A tryptophan in a loop rich in lysine and valine is the most distinctive residue of this site on an ACB domain-containing protein from Sar. The binder is an antibody Fv. Its structures and binding effects are all predictions, obtained by evaluating modelled interfaces rather than by measurement.

Target: MSSKAELLLLSDEDLQKKFDEAVKTVKEGPPDPSQTNETKLTVYGLYKQATVGDNSEKAPWAVKVVAKAKWDAWMKQKGKSKNEAMAEYIVNVVKGMDV

Starting binder: VH: EVQLVESGGGLVQPGRSLRLSCTTSGFTFSDYIMSWFRQAPGKGLEWVGFILTKANSYTAEYAAFVKGRFTISRDDSRSIAYLQMTSLKPEDTAVYYCSRIDEKNGRVEYWGQGTLVTVSS VL: DILMTQTPLSLSVTPGQPASISCKSSQSLVDDDGISELYWYLQKPGQSPQLLIYEASNRASGVPERFSGSGSGTDFTLKIRRVEAEDVGVYYCMQGLYSPPTFGQGTKVEIK

The predicted pose of the binder on its target:
């Protein structure tokens, strides 16, 4: 499996293809028992950073604990390029699948 | 019967402190987020802040106007929530309400009767 | 902060006639589950606020059927089919999606 550094050497097209495959794996595959709530949130934040960019949404009222945690996870990725977020997403999804 | 009763209000001079209490009964206090709202005389409603449950590390959040002057705390063993107010200003004059919030749906359904805080020279 | 604009700000109603109150938010209140996080409260004279409607259209427990809420996104309406004397007070909408939660200015309902 490729490291983040190796993934960032790919063409934009090839990186996008691997990202799309990883997203499909998360969306359509069985639940990954190795993922904690924290790792699920990191994967969510990287997905949003890769597909939308920096979080510019207003913070949810934190009585909605899950919504706030998602918002925070996306905000934590602020400043990463699209390609960097894609590469990190792939690494996080593949690591969970290797166990 | 769900009950929330605020107390501790009164007349205070600017710059002084007050602690408000919200004494509750009729529900499992530790399961609920506790929140404070206020209403200046003749004005609308304004959120002050909340404190989450033990499961969420008792995290508290505050409206911007608080500016570090108010602290919300809770005592789950006594079923009481507190609002510690310091550096009070005339614009803090209001009826203060406590409420509980169901963390599953965010619904603010039950409110106390309120306690009046008047900040005046 | 999300601005909540209520219209009208005051309303005088003949008993038995309908009343309608509009609430507009400066931003969509639809959450990730497709639910509008919009709430209606009544504050009767000398009382604390009481929840009437949650999530735009659901009546809270014990609220009479003459109250109904509608709308989604940014535009919401509270309707009272036939106003009764006990319905006097100030009606507030509140958004509960974004921090801080914010209220409309209130609509005072009086009996003619």
């Amino acid at each position: 499996m490729s490291s983040k550094a190796e993934l960032l050497l790919l063409s934009d097209e090839d990186l996008q293809k691997k990202f799309d495959e990883a997203v499909k794996t998360v969306k359509e595959g069985p639940p990954d028992p190795s993922q904690t709530n924290e790792t699920k949130l990191t994967v969510y934040g990287l997905y949003k950073q890769a597909t939308v960019g920096d979080n510019s949404e207003k913070a949810p009222w934190a009585v909605k604990v899950v919504a706030k945690a998602k918002w925070d996870a996306w905000m934590k990725q602020k400043g990463k390029s699209k390609n960097e977020a894609m590469a990190e997403y792939i690494v996080n999804v593949v690591k969970g699948m290797d166990v | 019967e769900v009950q929330l009763v605020e107390s501790g209000g009164g007349l205070v001079q600017p710059g002084r402190s007050l602690r408000l209490s919200c004494t509750t009964s009729g529900f499992t206090f530790s399961d609920y987020i506790m929140s404070w709202f206020r209403q200046a005389p003749g004005k609308g409603l304004e959120w002050v802040g909340f404190i989450l449950t033990k499961a969420n590390s008792y995290t508290a959040e505050y409206a911007a106007f608080v500016k570090g002057r108010f602290t919300i705390s809770r005592d789950d063993s006594r079923s009481i929530a507190y609002l510690q107010m310091t550096s009070l200003k005339p614009e803090d004059t209001a009826v203060y309400y406590c409420s509980r919030i169901d963390e599953k749906n965010g619904r603010v359904e039950y409110w106390g009767q309120g306690t009046l805080v008047t900040v005046s020279s | 902060d999300i601005l909540m604009t209520q219209t009208p700000l005051s309303l005088s109603v003949t008993p038995g006639q309908p009343a309608s109150i509009s609430c507009k938010s400066s931003q969509s209140l639809v959450d990730d589950d497709g639910i509008s996080e919009l709430y209606w409260y009544l504050q009767k004279p000398g009382q604390s606020p009481q929840l009437l409607i949650y999530e735009a259209s659901n009546r809270a427990s014990g609220v009479p059927e003459r109250f109904s809420g509608s709308g989604s996104g940014t535009d919401f309406t509270l309707k009272i089919r036939r106003v009764e004397a006990e319905d006097v007070g100030v009606y507030y909408c509140m958004q509960g999606l974004y921090s801080p939660p914010t209220f409309g200015q209130g609509t005072k309902v009086e009996i003619k």

Numbering is sequential along each chain. Binder residues carry VH or VL, and unmarked residues are the target's.

At the start, target Trp61 lies against VH Trp47, Phe50, Ile101 and Val108 and VL Ser99 and Pro101. The VL CDR3 backbone hydrogen-bonds to the backbone of Ala59 and Trp61, while Lys58 and Lys64 also meet VL. This design is the first running best.

## VL position 99

Would one anticipate the VL S99D mutant to bind less well than the running best?

Prediction: No, one would anticipate better binding.

VL Asp99 keeps the serine's backbone hydrogen bond to Ala59 but gives up its packing against Trp61. A negative charge may suit this lysine-rich loop, though no new contact explains the gain. This mutant becomes the running best.

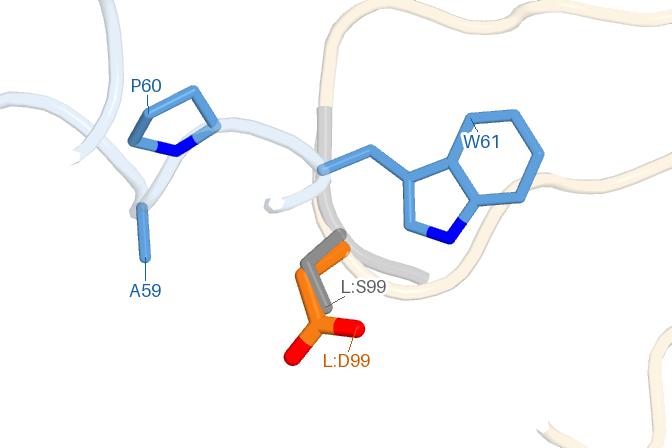
VL S99D near Ala59, Pro60 and Trp61, with the old side chain gray, the new one orange and target residues blue. The close-ups each come from a single predicted structure, whose polar contacts are dashed; the discussion ignores those that don't recur across predictions.

## VL positions 31 and 98

What happens to binding with VL D31N and Y98W?

Prediction: Binding stays put.

VL Asp31 only grazes Lys64, and the asparagine finds no lasting contact. VL Trp98 extends the tyrosine's packing from Lys58 to Ala59 and Pro60, while VL Gln27 loses Lys58. The broader ring brings no net benefit in this pairing, and neither mutation is kept.

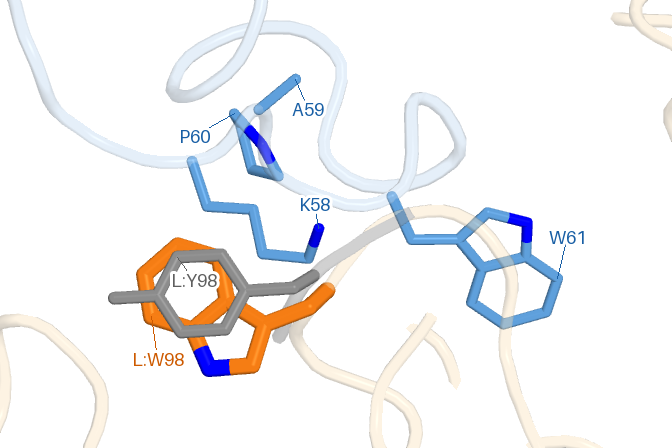
VL Y98W beside target residues Lys58 through Trp61.

## VH position 106 and VL position 37

Are VH G106S and VL E37D predicted to strengthen or weaken binding?

Prediction: They are predicted to strengthen it.

VH Ser106 packs against Lys64, which the glycine hardly reaches. VL Asp37 preserves the salt bridge to that lysine with a shorter side chain, and VL Leu97 now touches it too. A snugger fit around Lys64 may be the reason, though neither mutation can be credited alone. Both join the running best.

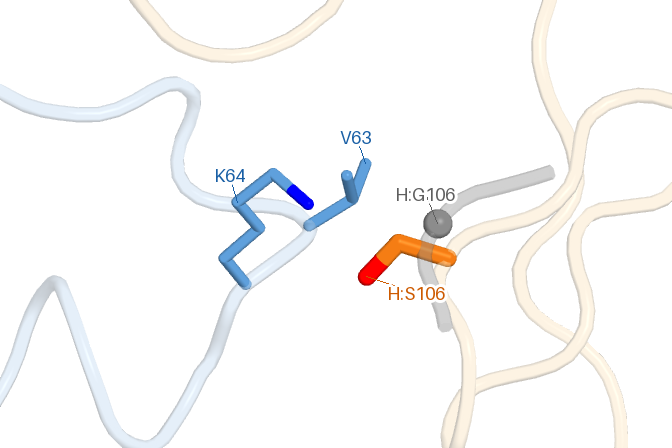
VH G106S with Val63 and Lys64.

## VL position 101

Is VL P101V expected to enhance or reduce affinity?

Prediction: It is expected to reduce it.

Both proline and valine rest against Trp61, so the contacts do not explain the loss. Proline's ring may help shape the CDR3 loop, and VL Pro101 stays.

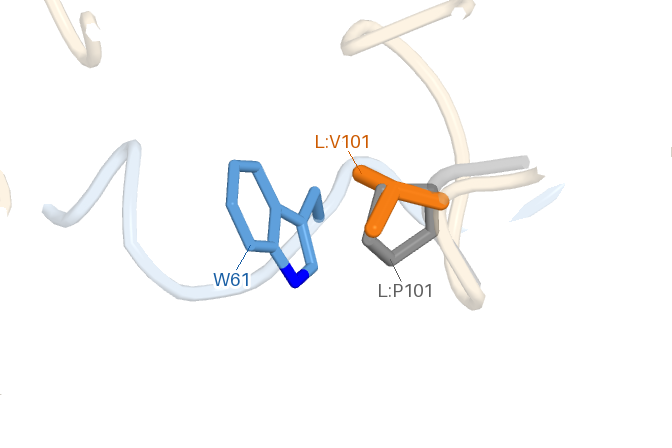
VL P101V next to Trp61.

## VH position 56

If we swap in VH N56Y, does the binder hold on any differently?

Prediction: Not really; the modelled hold is much as before.

Like the asparagine, this CDR2 tyrosine leans on Val65. Its larger ring finds no further partner, and the running best is unchanged.

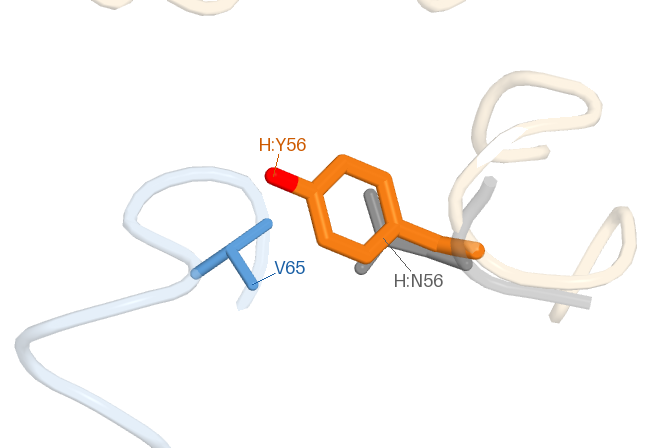
VH N56Y next to Val65.

## VL positions 96 and 98

Would one anticipate weaker binding from VL G96P with Y98F?

Prediction: No, comparable binding is anticipated.

VL Pro96 reaches Trp61, which the glycine only brushes. VL Phe98 lies against Lys58 as the tyrosine does, suggesting that the hydroxyl is dispensable. The pair is not carried forward.

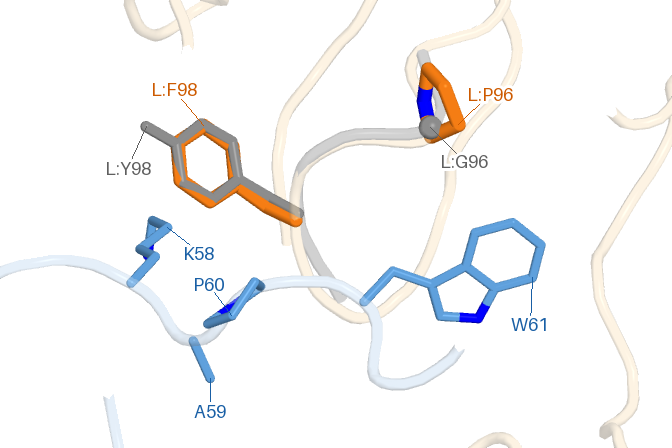
VL Y98F and G96P beside Lys58 through Trp61.

## VH positions 56 and 106, VL position 99

Suppose we introduce VH N56H, VH S106G and VL D99S. What happens?

Prediction: Binding decreases.

VH His56 still meets Val65, but VH Leu52 loses it. VH Gly106 gives up the packing on Lys64, although VH Asn105 gains a backbone hydrogen bond there, and VL Ser99 touches Trp61 again. The reversions undo parts of earlier gains, a plausible cause, but histidine may contribute. The mutant is set aside.

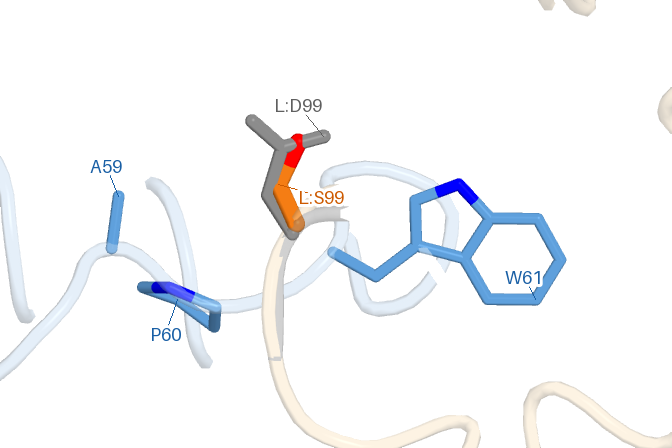
VL D99S near Ala59, Pro60 and Trp61.

## VL positions 98 and 101

Is the VL Y98S, P101V mutant predicted to bind more strongly or more weakly?

Prediction: Much more weakly.

VL Ser98 scarcely reaches Lys58. VL Val101 still meets Trp61, but VH Trp47 loses that residue and VL Leu97 loses Lys64. P101V is unfavorable alone, and removing the ring probably adds to the damage. Neither mutation is kept.

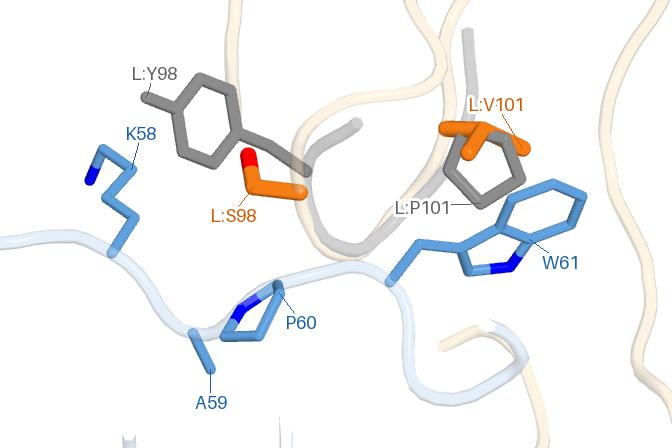
VL Y98S and P101V beside Lys58 through Trp61.

## VL position 98

Is VL Y98D expected to be affinity-enhancing or affinity-reducing?

Prediction: It is expected to be strongly reducing.

An aspartate near a lysine sounds attractive, yet VL Asp98 makes only glancing contact. VL Ile2 also loses Lys58, and VH Ser106 and VL Leu97 lose Lys64. The position seems to need a broad ring against the lysine's hydrocarbon stem, so VL Tyr98 stays.

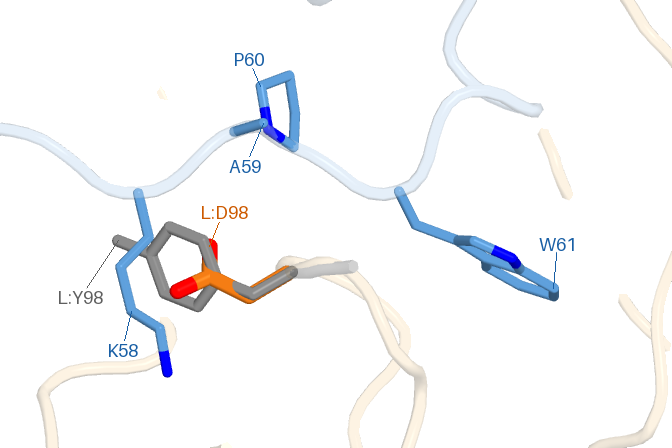
VL Y98D beside Lys58 through Trp61.

## VL positions 37 and 101

With VL D37Q and P101D, does the binder's hold change?

Prediction: Yes, the modelled hold is far weaker.

The mutant has no reliably placed complex, so its contacts cannot be read. Chemically, it removes the charge that pairs with Lys64 and puts one where proline meets the greasy Trp61 ring. Either could be costly, and both are discarded.

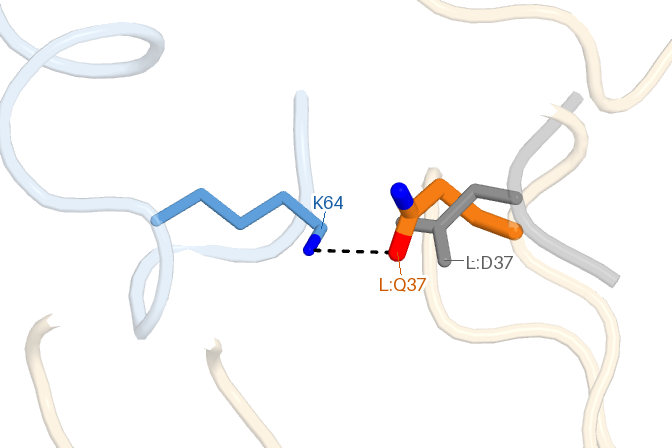
VL D37Q with Lys64.

## VH positions 50 and 52

Would one anticipate the VH F50L, L52Y mutant to bind less well?

Prediction: Yes, weaker binding is anticipated.

VH Leu50 retains Trp61 and Ala62 but loses the phenylalanine's reach to Val63. VH Tyr52 leaves Val65 to pack on Ala62 and hydrogen-bond to its backbone. VH Asn56 also loses Val65, and new contacts from VH Phe37, Glu61 and Glu103 apparently fail to compensate. The running best stands.

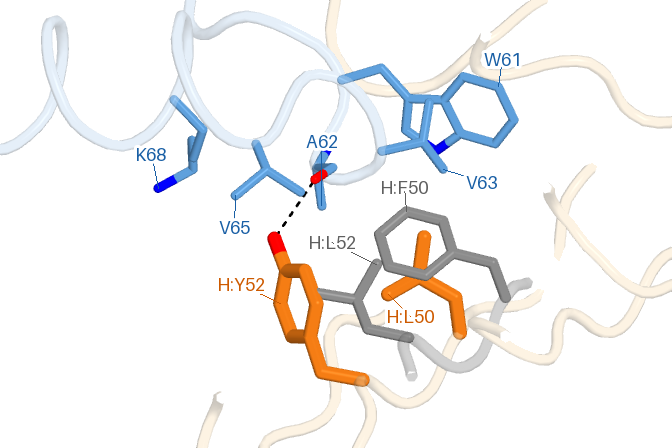
VH F50L and L52Y with Trp61, Ala62, Val63, Val65 and Lys68.

## VL position 37

What happens to binding if we introduce VL D37L?

Prediction: Binding decreases.

Leucine can lie against Lys64 but cannot form a salt bridge. VH Ser106 and VL Leu97 lose that lysine too, while VH Glu103 gains Val65. This single mutation suggests that the charge matters, and VL Asp37 is retained.

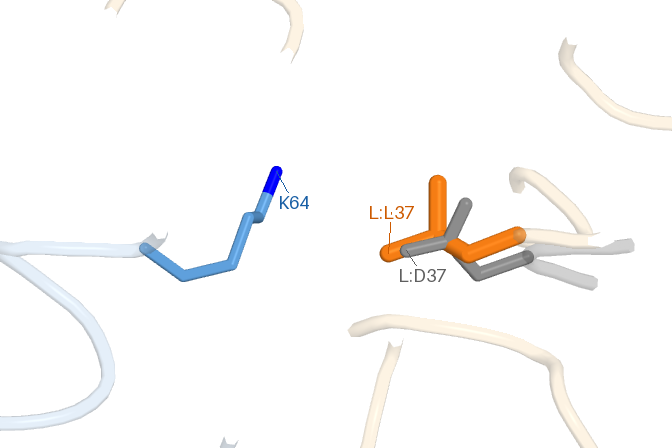
VL D37L with Lys64.

## VH position 104, VL positions 32 and 97

Are VH K104N, VL D32E and VL L97W predicted to strengthen or weaken binding?

Prediction: They are predicted to strengthen it.

VH Lys104 and VL Asp32 have no lasting target contact. In their place, VH Asn104 hydrogen-bonds to the backbone of Val63, Val65 and Val66 and packs on Val66, while the longer VL Glu32 touches Ala67 and forms a salt bridge with Lys70. VL Trp97 keeps leucine's backbone bond to Trp61 and contact with Lys64, adding Pro60 and Ala67.

Nearby, VL Asp31 pairs with Lys64, VH Ser106 shifts from Lys64 to Trp61, and VH Glu103 replaces VH Leu52 against Val65. The wider grip on the helix after the loop plausibly explains the gain, though individual shares are unknown. All three mutations enter the running best.

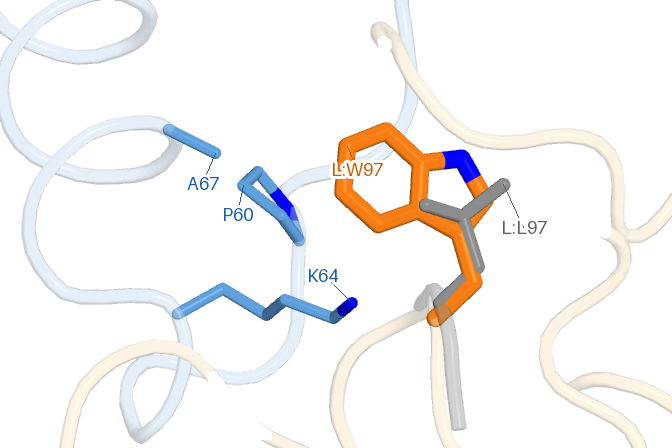
VL L97W with Pro60, Lys64 and Ala67.

## VH positions 33 and 50, VL position 99

Are VH I33F, VH F50Y and VL D99Y expected to enhance or reduce affinity?

Prediction: They are expected to reduce it.

VH Phe33 adds Val65 to the isoleucine's Val63 contact, VH Tyr50 keeps the phenylalanine's partners, and VL Tyr99 adds Trp61. However, VH Asn104 no longer packs on Val66. The extra bulk may disturb the fit, and the mutant is dropped.

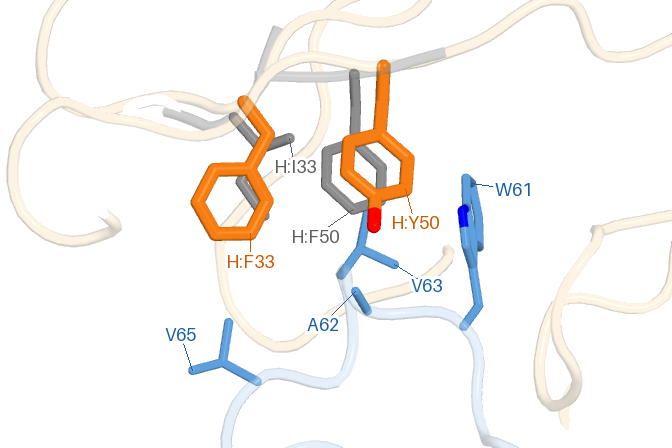
VH F50Y and I33F with Trp61, Ala62, Val63 and Val65.

## VL positions 32 and 101

If we swap in VL E32Y and P101T, is the hold any different?

Prediction: Not really; it is modelled as about the same.

VL Tyr32 keeps Ala67 and trades the Lys70 salt bridge for packing, while VL Thr101 still meets Trp61. Both mutations may be harmless, or their effects may cancel. Neither is adopted.

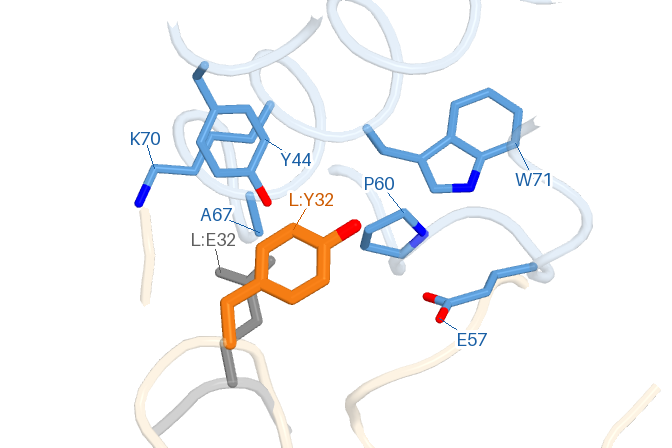
VL E32Y with surrounding residues including Pro60, Ala67, Lys70 and Trp71.

## VL position 99 again

Would one anticipate VL D99Y alone to weaken binding?

Prediction: No, comparable binding is anticipated.

The backbone bond to Ala59 persists, and VH Glu61 gains a hydrogen bond to the Ala62 backbone. Negative charge therefore seems unnecessary here, and suspicion for the earlier loss with D99Y shifts toward VH I33F and F50Y. VL Asp99 stays.

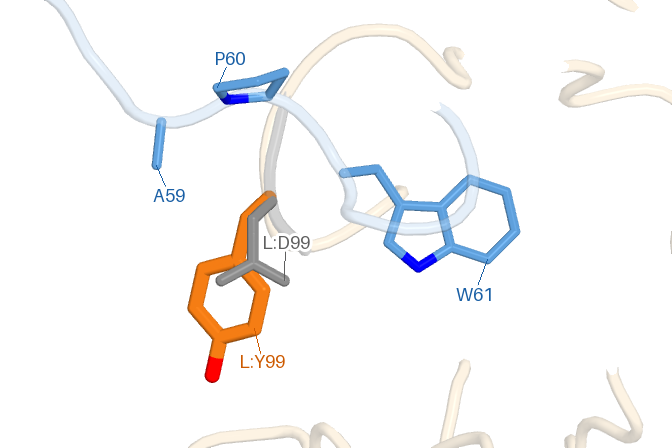
VL D99Y near Ala59, Pro60 and Trp61.

## VL position 27

What happens to binding with VL Q27K?

Prediction: Binding stays put.

The glutamine rests on Lys58, whereas the lysine hardly touches it, perhaps because like charges repel. This contact appears to matter little, and the running best is unchanged.

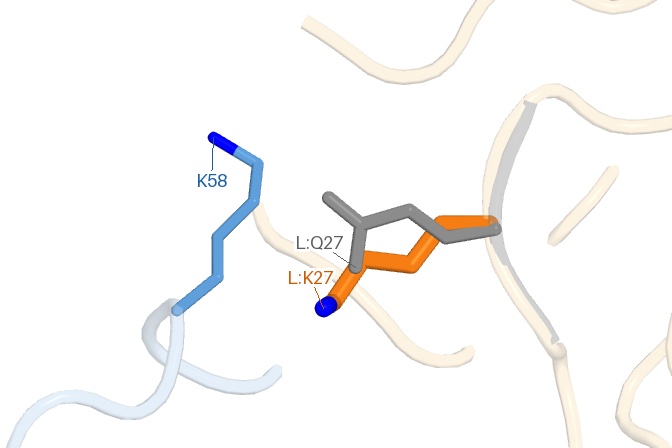
VL Q27K with Lys58.

## What the predictions favor

The overall best carries VH K104N and G106S with VL D32E, E37D, L97W and S99D. It has a confidently modelled interface and is predicted to bind far better than the start.

Final binder: VH: EVQLVESGGGLVQPGRSLRLSCTTSGFTFSDYIMSWFRQAPGKGLEWVGFILTKANSYTAEYAAFVKGRFTISRDDSRSIAYLQMTSLKPEDTAVYYCSRIDENNSRVEYWGQGTLVTVSS VL: DILMTQTPLSLSVTPGQPASISCKSSQSLVDEDGISDLYWYLQKPGQSPQLLIYEASNRASGVPERFSGSGSGTDFTLKIRRVEAEDVGVYYCMQGWYDPPTFGQGTKVEIK

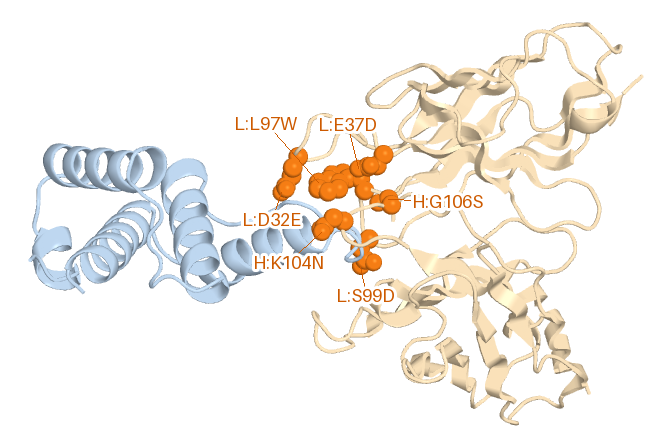
The final complex, with the target pale blue, the binder pale orange and side chains that differ from the start as orange spheres.

The predictions favor a largely nonpolar cradle for Trp61 and Val63, built from VH Ile33, Trp47, Phe50, Ile101 and Val108 and VL Pro101. Lys58 calls for an aromatic ring at VL 98, and Lys64 for an acid at VL 37. VL 97 and 99 anchor the loop through their backbones, with aspartate or tyrosine serving equally at VL 99. VH Ser106 is favored together with VL Asp37, as is the combination of VH Asn104, VL Glu32 and VL Trp97, which reaches the helix from Val65 to Lys70.

The predictions advise against serine or aspartate at VL 98, an uncharged residue at VL 37, and valine or probably aspartate at VL 101. Both combinations that replace VH Phe50 are also disfavored. Added bulk or contact alone does not reliably improve predicted binding.